A binder for this site on a 5'-nucleotidase from Chytriomycetaceae had to cover a chemically mixed surface, in which the nonpolar side chains of a helix lay among polar groups and loops bearing charges of both signs. All structures were models, and whether a substitution helped or hurt binding was calculated, never tested experimentally.

Target sequence: MTDQKPVLAVDMDEVLCGTAQALVNFHNEHYDTKLKVSDFITYHYEDVWGGSRQEAIDKVRKFYASDHFSDRMEPVPGAKEALTLLKSKFDIVIITARQEMVHAETHRFINEKYPGIFKEIHFANHFLTPEEATRLVSKTKGELCAEVGARILIDDSLQHAYDCASKGNQVFLFDHEGAYGWNKLPEDTPLPANITRVHEWSDIVNLLMADK

Starting binder, a 64-residue minibinder: MEVSAEEFARYVKERARDPFDAEDVADEYFEGVSLESLREIAKNPDLPLMLKLYVHEAIKRRER

The predicted pose of the binder on its target:
Amino acid sequence: MTDQKPVLAVDMDEVLCGTAQALVNFHNEHYDTKLKVSDFITYHYEDVWGGSRQEAIDKVRKFYASDHFSDRMEPVPGAKEALTLLKSKFDIVIITARQEMVHAETHRFINEKYPGIFKEIHFANHFLTPEEATRLVSKTKGELCAEVGARILIDDSLQHAYDCASKGNQVFLFDHEGAYGWNKLPEDTPLPANITRVHEWSDIVNLLMADK
Amino acid sequence: MEVSAEEFARYVKERARDPFDAEDVADEYFEGVSLESLREIAKNPDLPLMLKLYVHEAIKRRER
């Protein structure tokens, strides 16, 4: 017996904050490049800026330690306003793949930029210590959605969207202003019926608030 | 070419350290598969969704 609000799950990066732009700014300043977010047509950063995969991993770790990540990251336009409206109908949680090394900064950013909006933050990438290596705690976002009772996910990642959709959830594939090159599919590739591409937070409000 | 969704899922699970590096592992799985073969696999309407996605990602990467 429950009269609780339905749960809405929301991604962190590229949905709530402009991580790709911050990473681009970091890379341009530290490696003297002229990258743009539009250059990122895959999740494989080394395909964009060159070098080895290990070098790309190392650069991302340096980015996480930089002021570009901690101090200069901007919230996605319209997100706070939309979530304030959606909160009247949903309990809203964050489900993010962010690694443990940035959990504290994630909480700080949310407390500062989105005060009072989110019930919880769920990290798909639970820590794996040597002492806990006997248990694998990594989870897909579809698994986390099931655990928290969320049947709707907002995410910019095709992988997470397809995972959640394969489990029967509704997904809004976030593609702000159509600018997210990494979540484009070849022409004539239809999305699954339970994935809807959206370009603004206001699109999500219109779709989720209109049925009442 | 025929691709077993169960063998593919096991391949990814055994090699990915966590879910967010699974795309890289999937690309590795398809590395020896020609673009022509990938396009033929992509035409199969019965592929599970995740396999379908990874085939499309492999095509996208080859066509850059």

Each mutant was compared with the template, the best design up to that point. The first changed binder aspartate 24 to lysine. This helix 2 aspartate had formed a salt bridge with target Arg53 and a hydrogen bond with target His44. The mutant was predicted to bind worse. It could not be placed reliably, probably because an attraction to the arginine had become a repulsion.

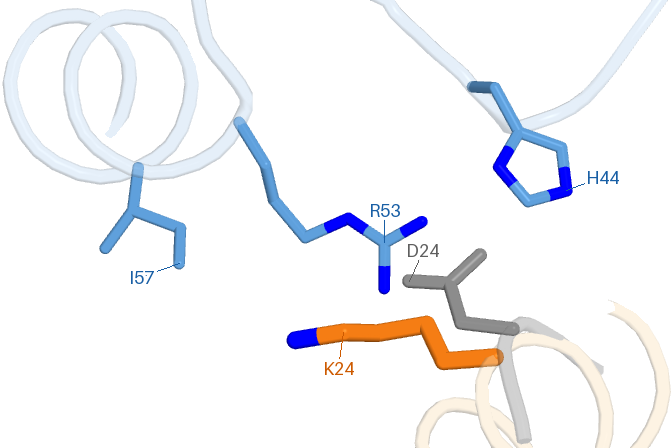
Aspartate 24 to lysine, overlaid on the template's pose near target His44, Arg53 and Ile57, with the old side chain gray, the new orange and target residues blue. These views use one predicted model apiece and draw its polar contacts as dashes; the text follows the consensus of the predictions, so the two can differ.

Arginine 17 to tyrosine altered a binder loop residue that had grazed target Leu128 and Ser138. This mutant ranked higher and became the template. The tyrosine made no persistent contact. Binder His56 gained target Pro186, while binder Lys60 and Arg61 each lost a contact, none of which clearly explained the gain.

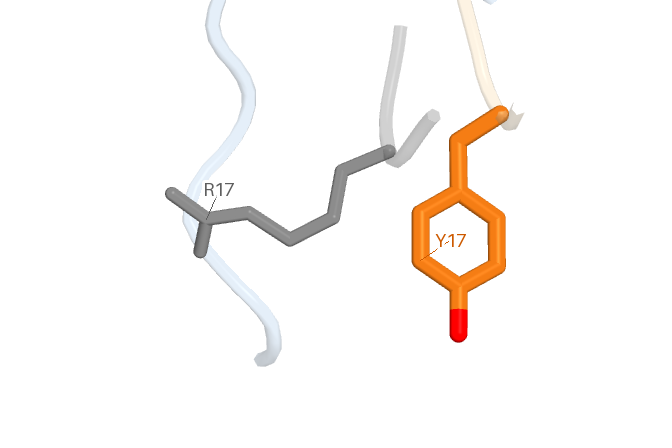
Arginine 17 to tyrosine, with no target residue near enough to draw.

Binder Pro19, at the start of helix 2, lightly touched target Thr140. Changing proline 19 to glutamate was computed to be highly unfavorable. No dependable binding arrangement emerged, and the slight original contact seemed insufficient to explain the loss.

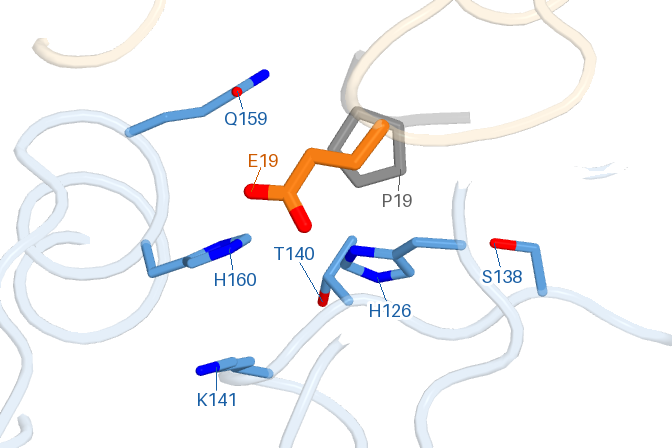
Proline 19 to glutamate among target His126, Thr140, Lys141 and Gln159.

Proline 19 to glycine removed the side chain beside Thr140 altogether. The mutant was expected to be a weaker binder. Glycine held no lasting contact, although binder Lys60 gained contacts with target Gly181 and Lys184. Both results suggested that the rigid proline ring helped shape this turn, with glutamate's length or charge adding a further cost.

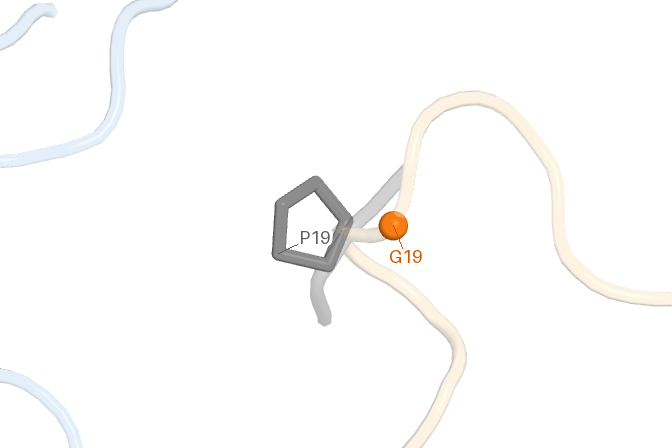
Proline 19 to glycine, with the template overlaid on the new pose and no target residue close by.

Alanine 22 to aspartate, also in binder helix 2, replaced a methyl group that had brushed target Gln159. Predicted binding was far worse, and the complex could not be modelled with confidence. The position may have lacked room or water for a carboxylate, and aspartate also suits helices poorly.

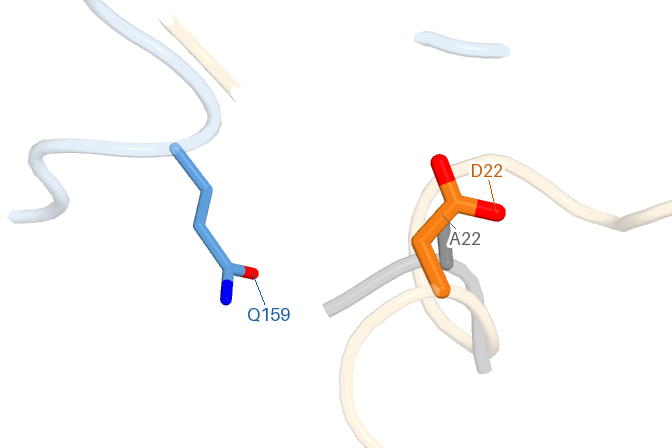
Alanine 22 to aspartate beside target Gln159.

In binder helix 4, Leu53 rested against target Leu158, Gln159 and Tyr162. The leucine 53 to aspartate mutant ranked far lower. It had no reliable pose, consistent with the cost of burying a charge against a largely nonpolar patch.

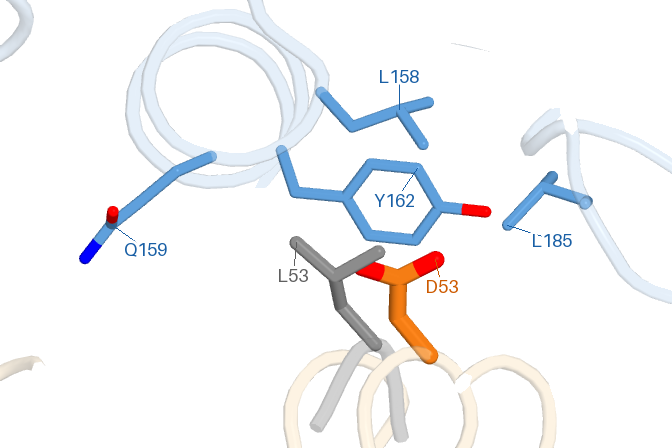
Leucine 53 to aspartate, overlaid on the template's pose near target Leu158, Gln159, Tyr162 and Leu185.

Glutamate 63 to leucine changed a residue near the end of binder helix 4 that had marginal contact with target Pro186. The substitution was computed to be favorable and was carried forward. Leucine lay against target Glu187, which also gained a salt bridge with binder Arg39. Binder Lys60 regained a hydrogen bond to the target's Gly181 backbone, and binder Arg64 paired with target Asp47. Removing a negative charge near Glu187 plausibly let this loop sit closer.

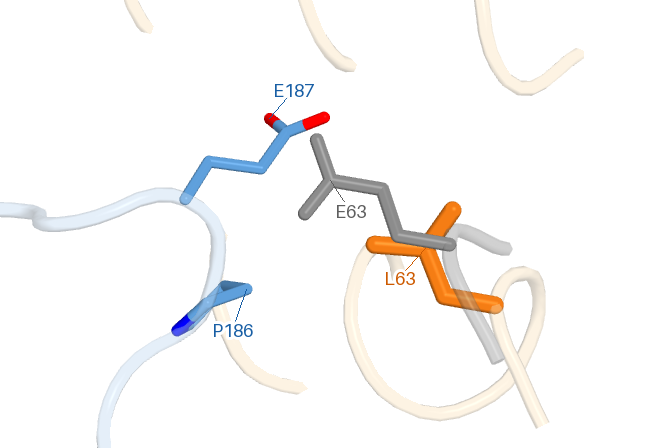
Glutamate 63 to leucine beside target Pro186 and Glu187.

Binder Glu57, in helix 4, just reached target Tyr43 and Leu158. With glutamate 57 to valine, predicted binding was essentially unchanged, and the template was retained. Valine made no consistent contact.

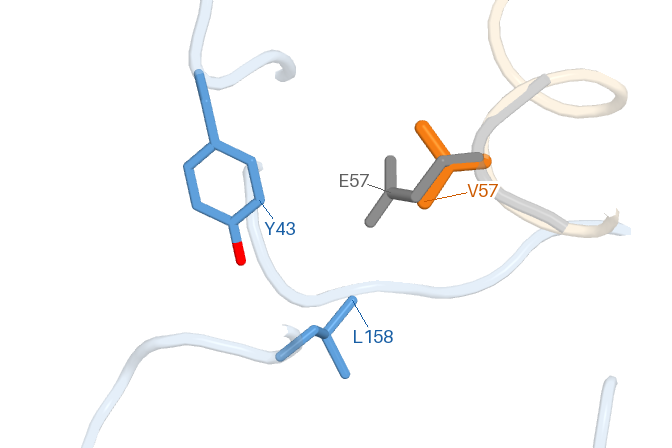
Glutamate 57 to valine near target Tyr43 and Leu158.

Glutamate 57 to threonine put a short polar group in place of the same light contacts. It ranked about level with the template and was not adopted. Threonine had no steady partner, and contacts gained elsewhere brought no clear benefit. The position appeared to contribute little.

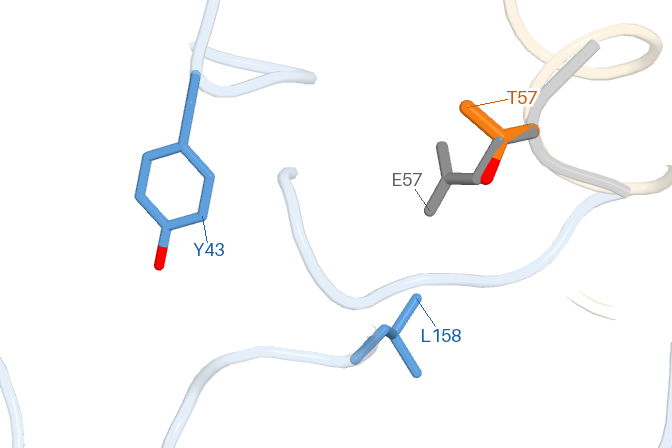
Glutamate 57 to threonine near target Tyr43 and Leu158.

Binder Leu49, in helix 4, nestled against target Ala165, Ser166 and Pro192. Leucine 49 to tryptophan was expected to give a much weaker binder. No trustworthy pose was found, possibly because the indole was too large for this spot.

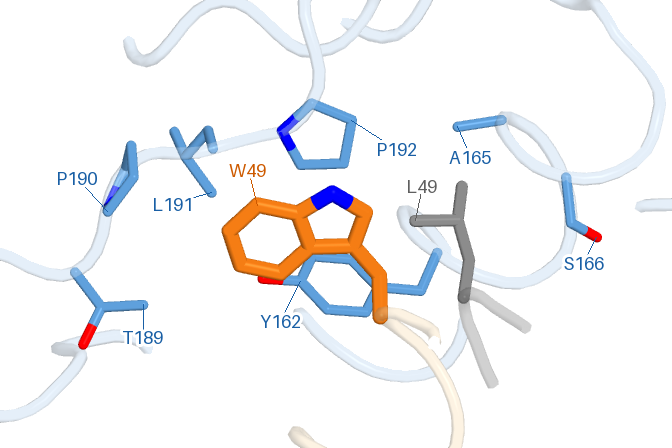
Leucine 49 to tryptophan among target Tyr162, Ala165, Ser166 and Pro192.

Arginine 39 to valine, in binder helix 3, replaced the salt-bridge partner of target Glu187. The mutant was predicted to bind far worse. Its placement was uncertain, and a short, uncharged side chain could not have maintained the ion pair.

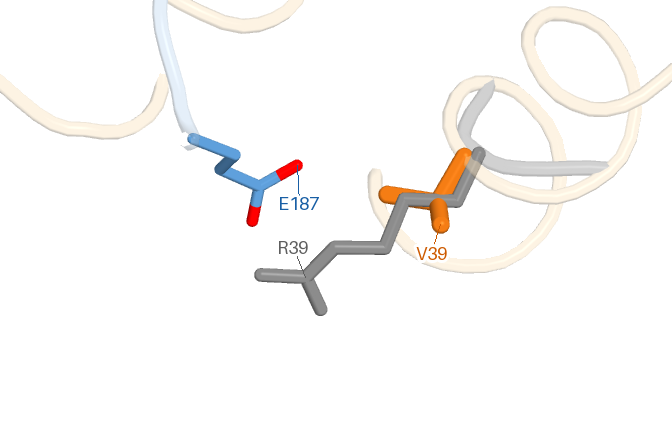
Arginine 39 to valine, overlaid on the template's pose beside target Glu187.

Arginine 39 to histidine offered Glu187 an imidazole in place of its arginine partner. This mutant ranked lower. Histidine made no stable contact, and binder His56 and Leu63 lost their contacts with target Pro186 and Glu187, respectively. Arginine's reach and charge apparently helped secure that whole loop.

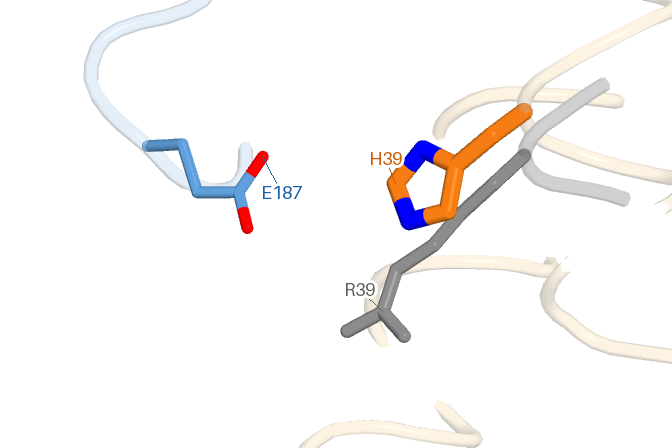
Arginine 39 to histidine beside target Glu187.

Aspartate 24 to asparagine neutralized the binder residue paired with target Arg53 while preserving its shape. The change was computed to be unfavorable. Asparagine still touched and hydrogen-bonded to the arginine. Taken with the lysine result, this implied that the negative charge itself mattered.

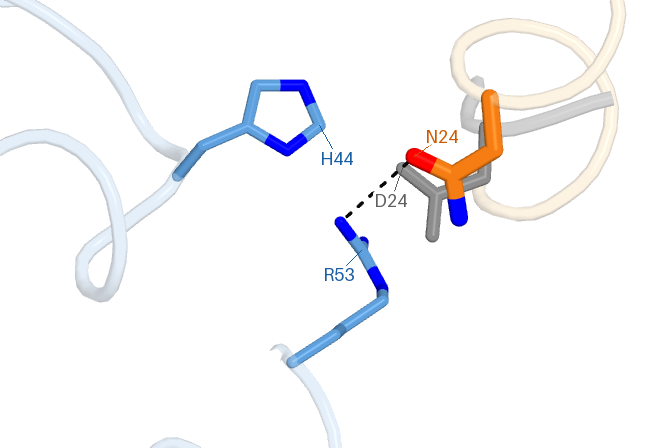
Aspartate 24 to asparagine near target His44 and Arg53.

Leucine 49 to isoleucine moved the branch point of the binder side chain facing target Ala165, Ser166 and Pro192. Predicted binding stayed about the same, and leucine was kept. Isoleucine retained all three partners and added target Tyr162, suggesting that either aliphatic shape fitted.

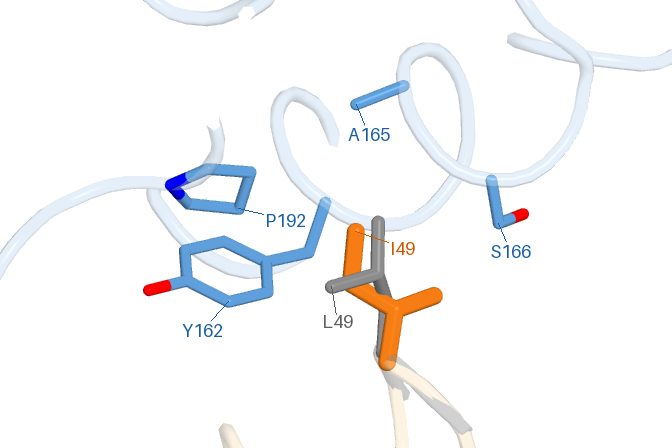
Leucine 49 to isoleucine against target Tyr162, Ala165, Ser166 and Pro192.

Leucine 53 to tyrosine introduced an aromatic ring where the binder met target Leu158, Gln159 and Tyr162. The mutant was expected to be a much stronger binder and became the template. Tyrosine touched the same residues, perhaps covering them more fully. Binder Tyr17 now lay against target Leu128 and Thr129 and hydrogen-bonded to the Leu128 backbone, while binder Lys60 lost two hydrogen bonds and Arg64 its salt bridge. A shift in the binder's seating may therefore have contributed.

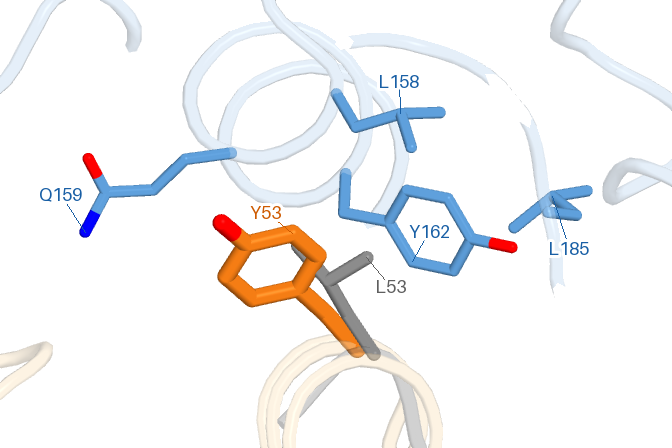
Leucine 53 to tyrosine against target Leu158, Gln159, Tyr162 and Leu185.

Leucine 49 to phenylalanine enlarged the binder residue resting on target Ala165, Ser166 and Pro192. The mutant was predicted to bind worse. The ring kept those contacts and added target Tyr162, but the series suggested that excess bulk was penalized here, tryptophan most severely.

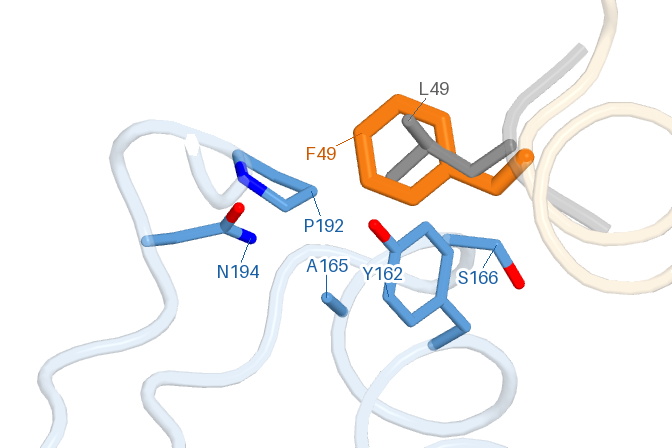
Leucine 49 to phenylalanine among target Tyr162, Ala165, Ser166 and Pro192.

The best design combined arginine 17 to tyrosine, glutamate 63 to leucine and leucine 53 to tyrosine. It ranked far higher than the starting binder, and its interface was predicted with confidence.

Final sequence: MEVSAEEFARYVKERAYDPFDAEDVADEYFEGVSLESLREIAKNPDLPLMLKYYVHEAIKRRLR

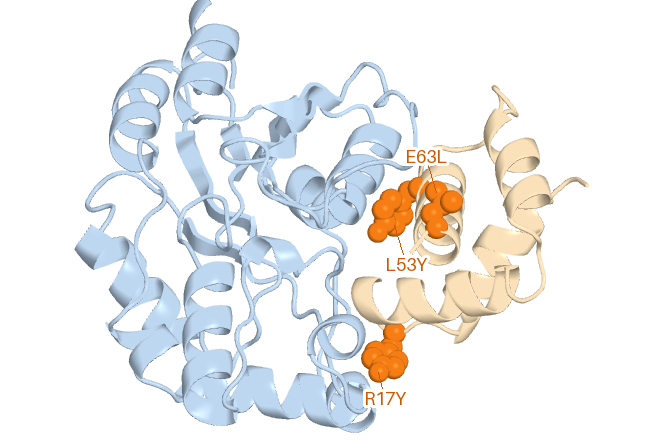
The final complex, with the target pale blue, the binder pale orange and the substituted side chains as orange spheres.

Overall, the predictions favored a nonpolar core on the target helix, with tyrosine at binder position 53 against Leu158, Gln159 and Tyr162, and leucine or isoleucine at position 49 against Ala165, Ser166 and Pro192. Around it they favored complementary charges, binder Asp24 for target Arg53 and binder Arg39 for target Glu187, with leucine rather than glutamate at position 63. Tyrosine was preferred at binder position 17, eventually lying along the target's Leu128 loop, as were proline at 19 and alanine at 22, whereas 57 was tolerant. The models disfavored acids at binder positions 19, 22 and 53, glycine at 19, aromatic bulk at 49, and loss of the charge at 24 or 39.